User: How does a small helical protein hold a patch made largely of leucine, proline and methionine, with charged residues around it? The target is a Burkholderia DUF2486 family protein.

Target: MLEAQASLEAPPARQGMLDAIQTLVTQVDNGKGAVFARRLGLSKTTVHHWLKEGGAPALPAHLRIASQTGLPLQRLLTGNLDGWTPCTAEVHQLAMLFPAETKRATARSIDWEKVRDELHTFSRLPSIISVAEAARRLDVDTRLLYQNAKKEARVLAERWRQYLQRRKEQSVGNARTVIEAACRDIIADGKAINLRDLNARVPKEVLGSIRGVIDVLQEVKEALGVS

Starting minibinder: QSYFEEYFEEMSREEQLEELFEMAALLIRALRRLYRRYRRARRRGGSSSAAAEARFRRNLRVLLEYFRVPFELFEMVISQ

Computed backbone of the complex, before any changes:
Amino acid sequence: MLEAQASLEAPPARQGMLDAIQTLVTQVDNGKGAVFARRLGLSKTTVHHWLKEGGAPALPAHLRIASQTGLPLQRLLTGNLDGWTPCTAEVHQLAMLFPAETKRATARSIDWEKVRDELHTFSRLPSIISVAEAARRLDVDTRLLYQNAKKEARVLAERWRQYLQRRKEQSVGNARTVIEAACRDIIADGKAINLRDLNARVPKEVLGSIRGVIDVLQEVKEALGVS
Amino acid sequence: QSYFEEYFEEMSREEQLEELFEMAALLIRALRRLYRRYRRARRRGGSSSAAAEARFRRNLRVLLEYFRVPFELFEMVISQ
Repeated sequence: MLEAQASLEAPPARQGMLDAIQTLVTQVDNGKGAVFARRLGLSKTTVHHWLKEGGAPALPAHLRIASQTGLPLQRLLTGNLDGWTPCTAEVHQLAMLFPAETKRATARSIDWEKVRDELHTFSRLPSIISVAEAARRLDVDTRLLYQNAKKEARVLAERWRQYLQRRKEQSVGNARTVIEAACRDIIADGKAINLRDLNARVPKEVLGSIRGVIDVLQEVKEALGVS
Repeated sequence: QSYFEEYFEEMSREEQLEELFEMAALLIRALRRLYRRYRRARRRGGSSSAAAEARFRRNLRVLLEYFRVPFELFEMVISQ
């Protein structure tokens, strides 16, 4: 039975989680980060980037850490090792469910100064792109961008968020204008504003979701002085 | 600042969903592997069927707990 996890929003600071991962590396692989990375099915430098170069594991990597160490995922996400001990037999059975997968370019093999420069260039394009699109163009995992070019990725993400907000506002404004004109026509025909007559006068694509249309219609009714 | 406040919540919604879908895909593949291993163990070890069942139920319980994380994060993302 699945239950909501209210405590997920209160995990420890990043360092607490990284300290937990360091402890796992120490206990499971004698402090050998490259060995631990291979256990996870990741490049040998990935753990070094997390612990020494200001990176952090993405959520799928956390799943791999939990499955390979036997530490419950929720405890890993909160940096809580209480009661955890390595249990070789049970961990082996669980770990077999998460075999290594096809490698992607590692953080160590990537020229991060060039990537940061390219992200800066992307942030100046007339065409606004998301961090996910930037990752596709650079052939770098989105997670690595947030881990190794965090400031530049944040700039791009904020531009994308603002772009989406502007598009949403423009779409609502366009719909409002069309709906207001239709409402004036209905009133001019001597009728009360109603959804049937509105649907007959307004293009389907303008009406969008029923919730969005109802909110806009209410605002238009108030603006026209009709209750 | 928490890891989620610093990294996950600052991603776009599209990027958050991509990460959660990847996590869910790993879990679904693990569940399929668990079932296949159970089926093979049951066929080979007829007299040890109880042991195969116990392993299956133990690992299934772990996988179900793992599923709670992306499910709850998904609900958080779509409620924004």

Expert: Such a patch generally calls for burying nonpolar surface without stranding polar groups. Every structure and binding effect here is computed, not measured.

User: Does E6D/M11Q lose affinity for the target?

Expert: Yes, a large loss is predicted. Binder Glu6 originally has a backbone hydrogen bond with target Arg154, and binder Met11, in a loop, rests on target Tyr146. The mutant has no reliable placement, so the cause is unclear.

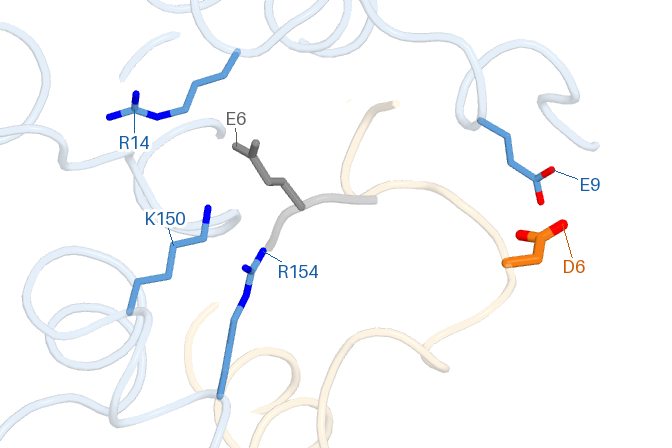
E6D overlaid on the earlier pose near target Arg14 and Arg154, with the old side chain gray, the new orange and target residues blue. Dashes in these pictures mark polar contacts in a single prediction; some don't hold up in repeat predictions, and the text doesn't count them.

User: Gain, loss or no change from L26M/Y66E?

Expert: A large predicted loss. Binder Met26 keeps leucine's contacts, but in helix 3, Glu66 gives up tyrosine's packing against target Leu63, Ala66 and Phe98, and the pose shifts. A carboxylate probably suits that greasy surface poorly.

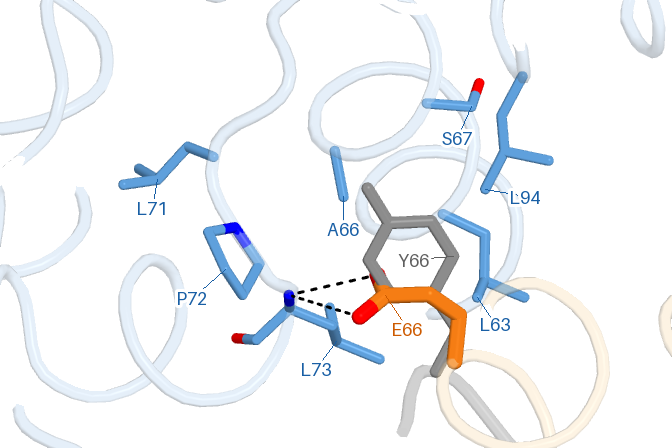
Y66E near target Leu63, Ala66 and Leu73.

User: Would ordering E19Y/R37L give me a better binder?

Expert: No, a much worse one is expected, with no dependable pose. Both sites are in helix 2: Glu19 hydrogen-bonds to target Leu59's backbone, and Arg37 lies against target Met96. Either substitution could be responsible.

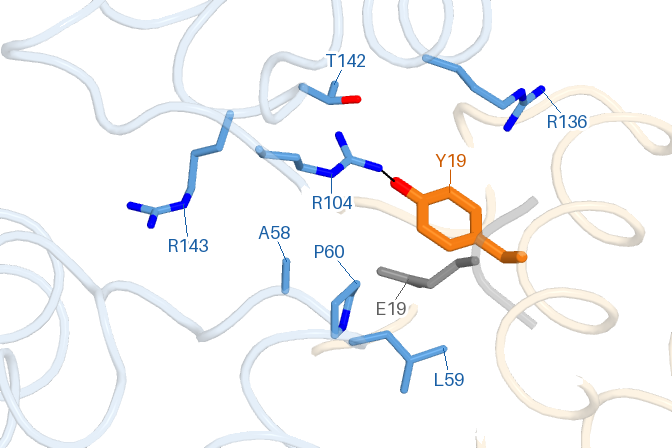
E19Y overlaid on the earlier pose near target Ala58, Leu59 and Pro60.

User: With Y7D/R58Y, is the binder stronger or weaker?

Expert: Weaker, by prediction. In helix 1, Tyr7 packs against and hydrogen-bonds to target Arg14, which the short aspartate only grazes, perhaps loosening that helix. Binder Tyr58 still meets target Glu90.

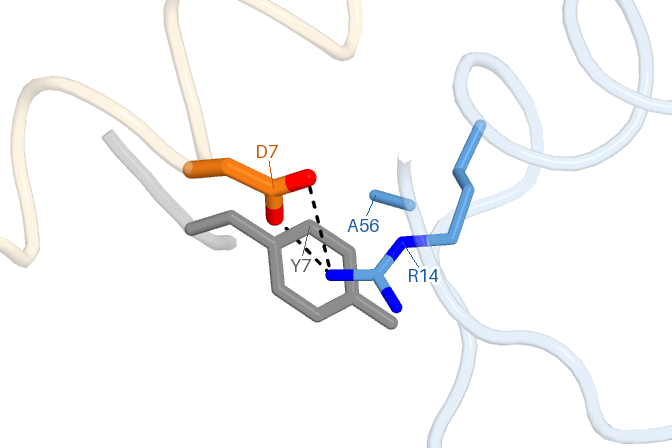
Y7D near target Arg14 and Ala56, with the old binder overlaid on the new pose.

User: Following A30W/M76K, how does binding compare?

Expert: It is predicted to be far worse, and placement becomes uncertain. Binder Ala30 sits against target Leu97 and Phe98, where tryptophan may not fit. Binder Met76 has no consistent target contact, though lysine could matter indirectly.

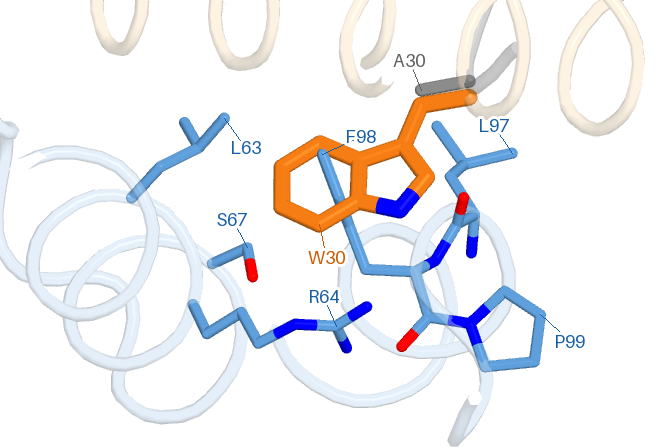
A30W overlaid on the earlier pose near target Leu97 and Phe98.

User: Would S2T/E6F tighten or loosen the grip?

Expert: Loosen it, the model suggests. Binder Phe6 trades the bond with target Arg154 for packing on Pro12 and Arg14, while binder positions 2 and 4 lose target Pro11. The new packing apparently fails to compensate.

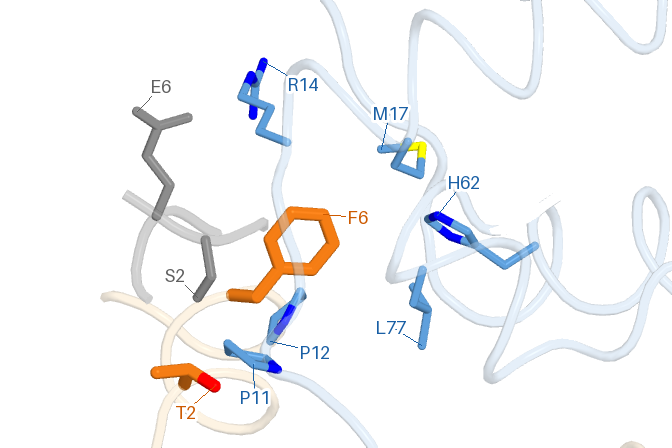
S2T/E6F near target Pro11, Pro12 and Arg14, with the old binder overlaid on the new pose.

User: Does E19Q/R68E lose affinity?

Expert: Yes, a loss is predicted. The binder docks differently: Gln19 leaves target Ala58, Leu59 and Pro60, while Glu68 forms a backbone hydrogen bond with target Arg64. Which substitution drives the move is unresolved.

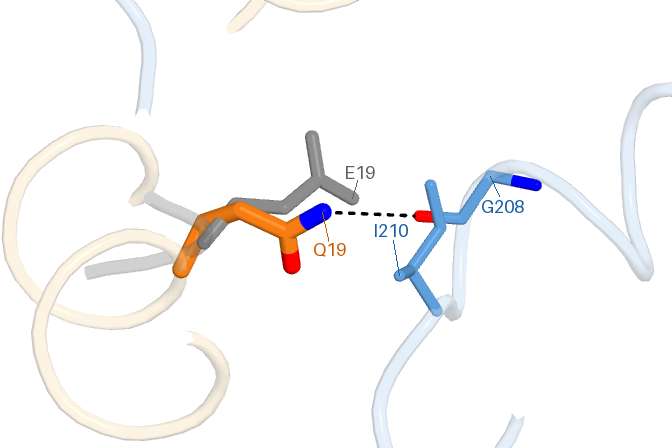
E19Q near target Gly208 and Ile210, with the old binder overlaid on the new pose.

User: Gain, loss or no change from M11Q/R33Q?

Expert: A large computed loss, with no trustworthy pose. Binder Arg33 lies along target Leu97 and Pro99 and hydrogen-bonds to Leu97's backbone. Glutamine may be too short, but M11Q has appeared in another large loss and is equally suspect.

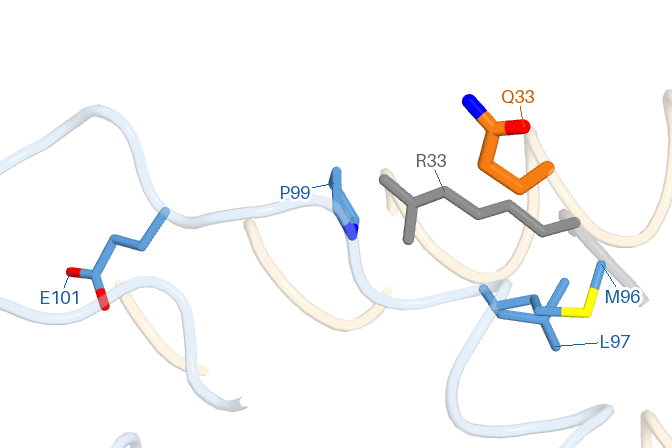
R33Q near target Leu97 and Pro99.

User: Would ordering E9R/N59L give me a better binder?

Expert: Yes, a much better one is predicted, and it becomes the working design. In helix 3, Asn59 only brushes the target, whereas leucine packs against target Gln93 and Leu94. The pose shifts, and binder Tyr66 also reaches Leu94. Burying nonpolar surface plausibly helps, though Arg9, without steady target contact, may contribute.

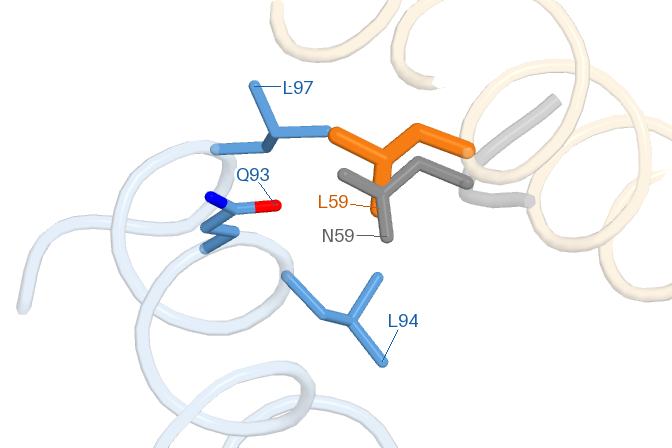
N59L near target Gln93, Leu94 and Leu97.

User: With Y7L/R33M, stronger or weaker?

Expert: Much weaker than the working design, by prediction. Binder Met33 still touches target Leu97 but loses Pro99 and a backbone hydrogen bond that methionine's side chain cannot donate. Binder Leu7 also only skims target Ala56, where tyrosine packs.

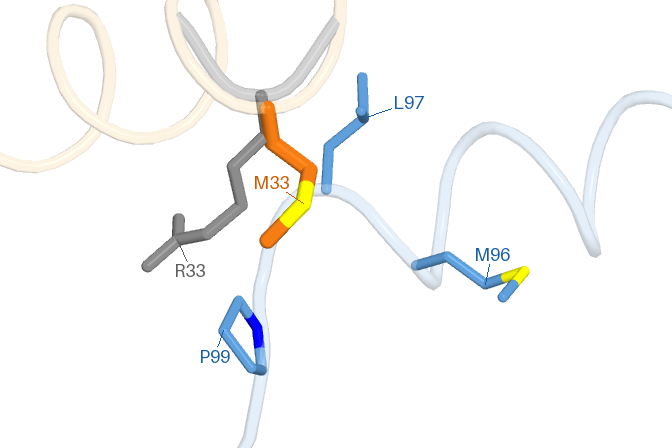
R33M near target Leu97 and Pro99, with the old binder overlaid on the new pose.

User: Following E19Q/M23V, how does binding compare?

Expert: It is predicted to improve, so both substitutions join the working design. Binder Gln19 keeps the hydrogen bond to target Leu59's backbone, without a charge. Binder Val23 stays on target Leu59 and exchanges Leu63 for Pro60, perhaps fitting more snugly than methionine. E19Q also appears in an earlier loss, so its effect may depend on context.

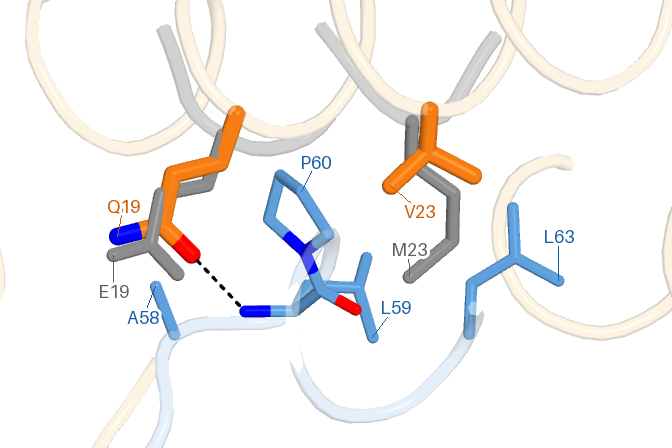
E19Q/M23V near target Ala58, Leu59, Pro60 and Leu63.

User: Would V23Y/Y66W tighten or loosen the grip?

Expert: The prediction is looser. Binder Trp66 keeps tyrosine's packing partners but loses its hydrogen bonds to the backbone of target Ala66 and Ser67. Binder Tyr23 leaves target Pro60 for Leu63 and Leu73. Extra bulk seems no replacement for fit.

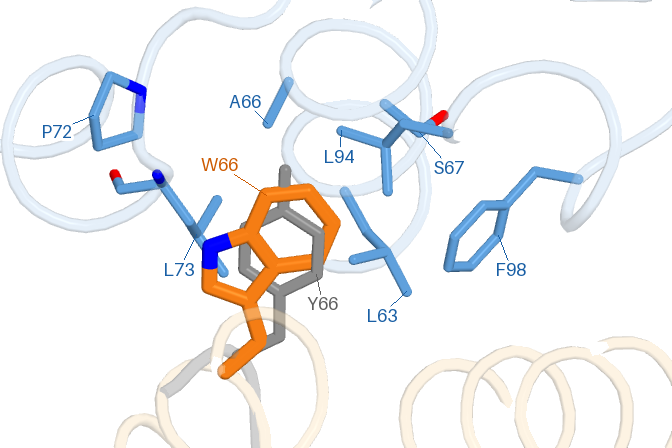
Y66W near target Ala66, Ser67 and Phe98, with the old binder overlaid on the new pose.

User: Does Y3F/Y7F lose affinity?

Expert: No, predicted affinity is preserved, and the working design stays. Binder Phe3 keeps target Ala13 and Met17, and Phe7 keeps Ala56 while adding Met17. The hydroxyls appear dispensable here.

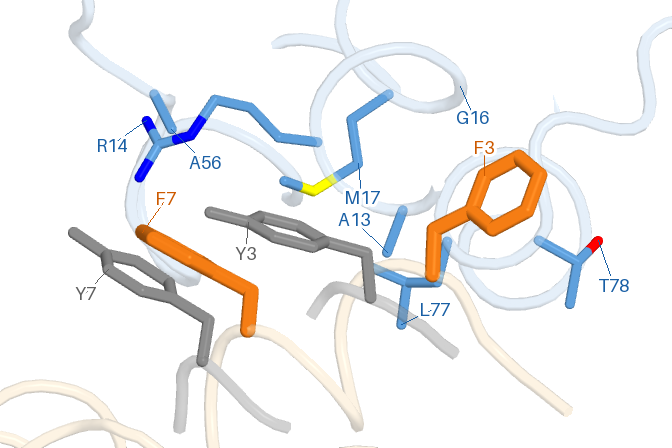
Y3F/Y7F near target Ala13, Met17 and Ala56.

User: Gain, loss or no change from S2D/L20A?

Expert: A predicted loss. Binder position 2 leaves target Thr78, and position 20 loses its faint touch on target Leu59. The pose shifts, and binder Phe4 and Tyr7 shed contacts, suggesting that helix 1 is displaced.

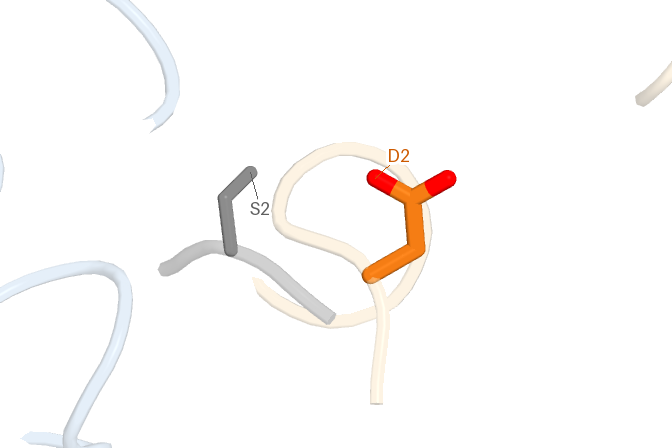
S2D with the old binder overlaid on the new pose and no target residue close enough to draw.

User: Would ordering Q19Y/L27Y give me a better binder?

Expert: No, a far worse one is expected, with no credible pose. Binder Gln19 sits beside target Pro60, and binder Leu27 against target Leu63 and Phe98. Tyrosine could crowd either site.

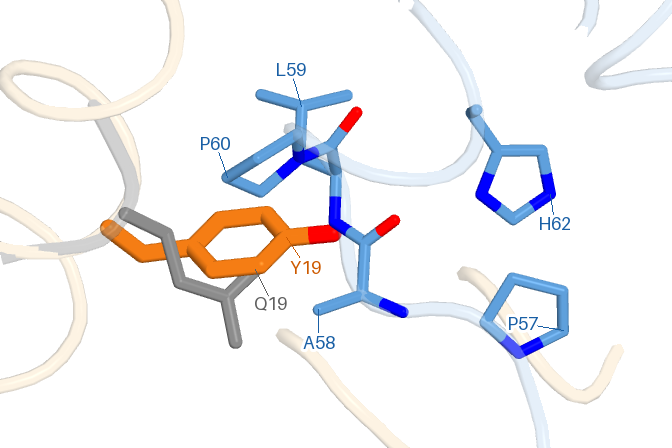
Q19Y overlaid on the earlier pose near target Ala58, Leu59 and Pro60.

User: With Q19W/Y66N, stronger or weaker?

Expert: Much weaker, the model indicates. Binder Trp19 lacks the hydrogen bond to target Leu59, and Asn66 keeps only target Leu73 from tyrosine's broad footprint. The pose shifts, plausibly because both anchors are disturbed.

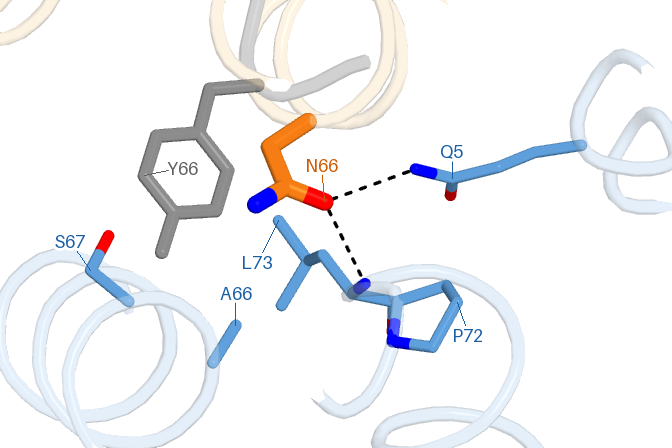
Y66N near target Pro72 and Leu73, with the old binder overlaid on the new pose.

User: Following F4I/R37M, how does binding compare?

Expert: It is predicted to be worse. Binder Ile4 holds target Leu59 and Leu77 but loses the ring's contacts with Ala58 and His62, and binder Met37 slips off target Met96. Shorter reach may cost something at both sites.

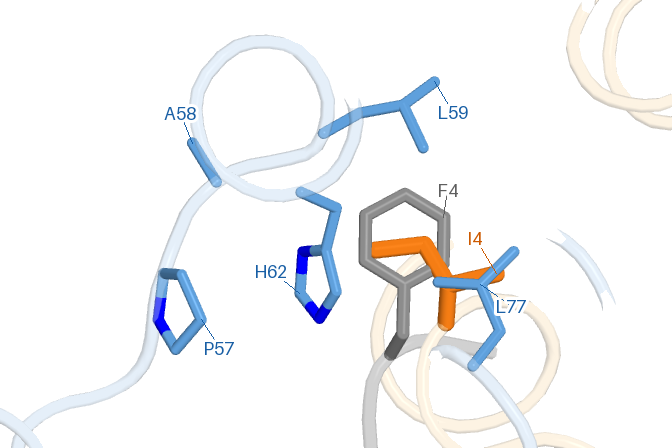
F4I near target Ala58, Leu59, His62 and Leu77.

User: Which design comes out best, and what does this target want?

Expert: The best carries E9R/E19Q/M23V/N59L, with predicted binding far better than the start and a confidently modelled interface.

Final design: QSYFEEYFREMSREEQLEQLFEVAALLIRALRRLYRRYRRARRRGGSSSAAAEARFRRLLRVLLEYFRVPFELFEMVISQ

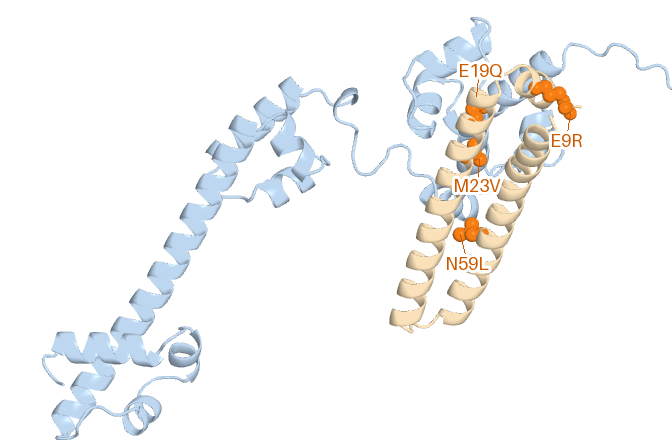
The final complex, with the target pale blue, the binder pale orange and substituted side chains as orange spheres.

Because the substitutions come in pairs, preferences at single positions are inferences. The predictions favor a close-fitting nonpolar face: binder Val23, Leu26 and Leu27 across target Leu59, Pro60, Leu63 and Phe98, a small Ala30 against target Leu97, and binder Leu59 against target Leu94. In helix 1 they favor aromatic rings at positions 3, 4 and 7.

They also favor binder residues that combine packing with hydrogen bonds to the target's backbone: Gln19, Arg33 and Tyr66. Long Arg37 seems worth keeping beside target Met96. They disfavor large rings at binder positions 19, 23, 27 and 30, smaller polar groups at 66, and shorter side chains at 33.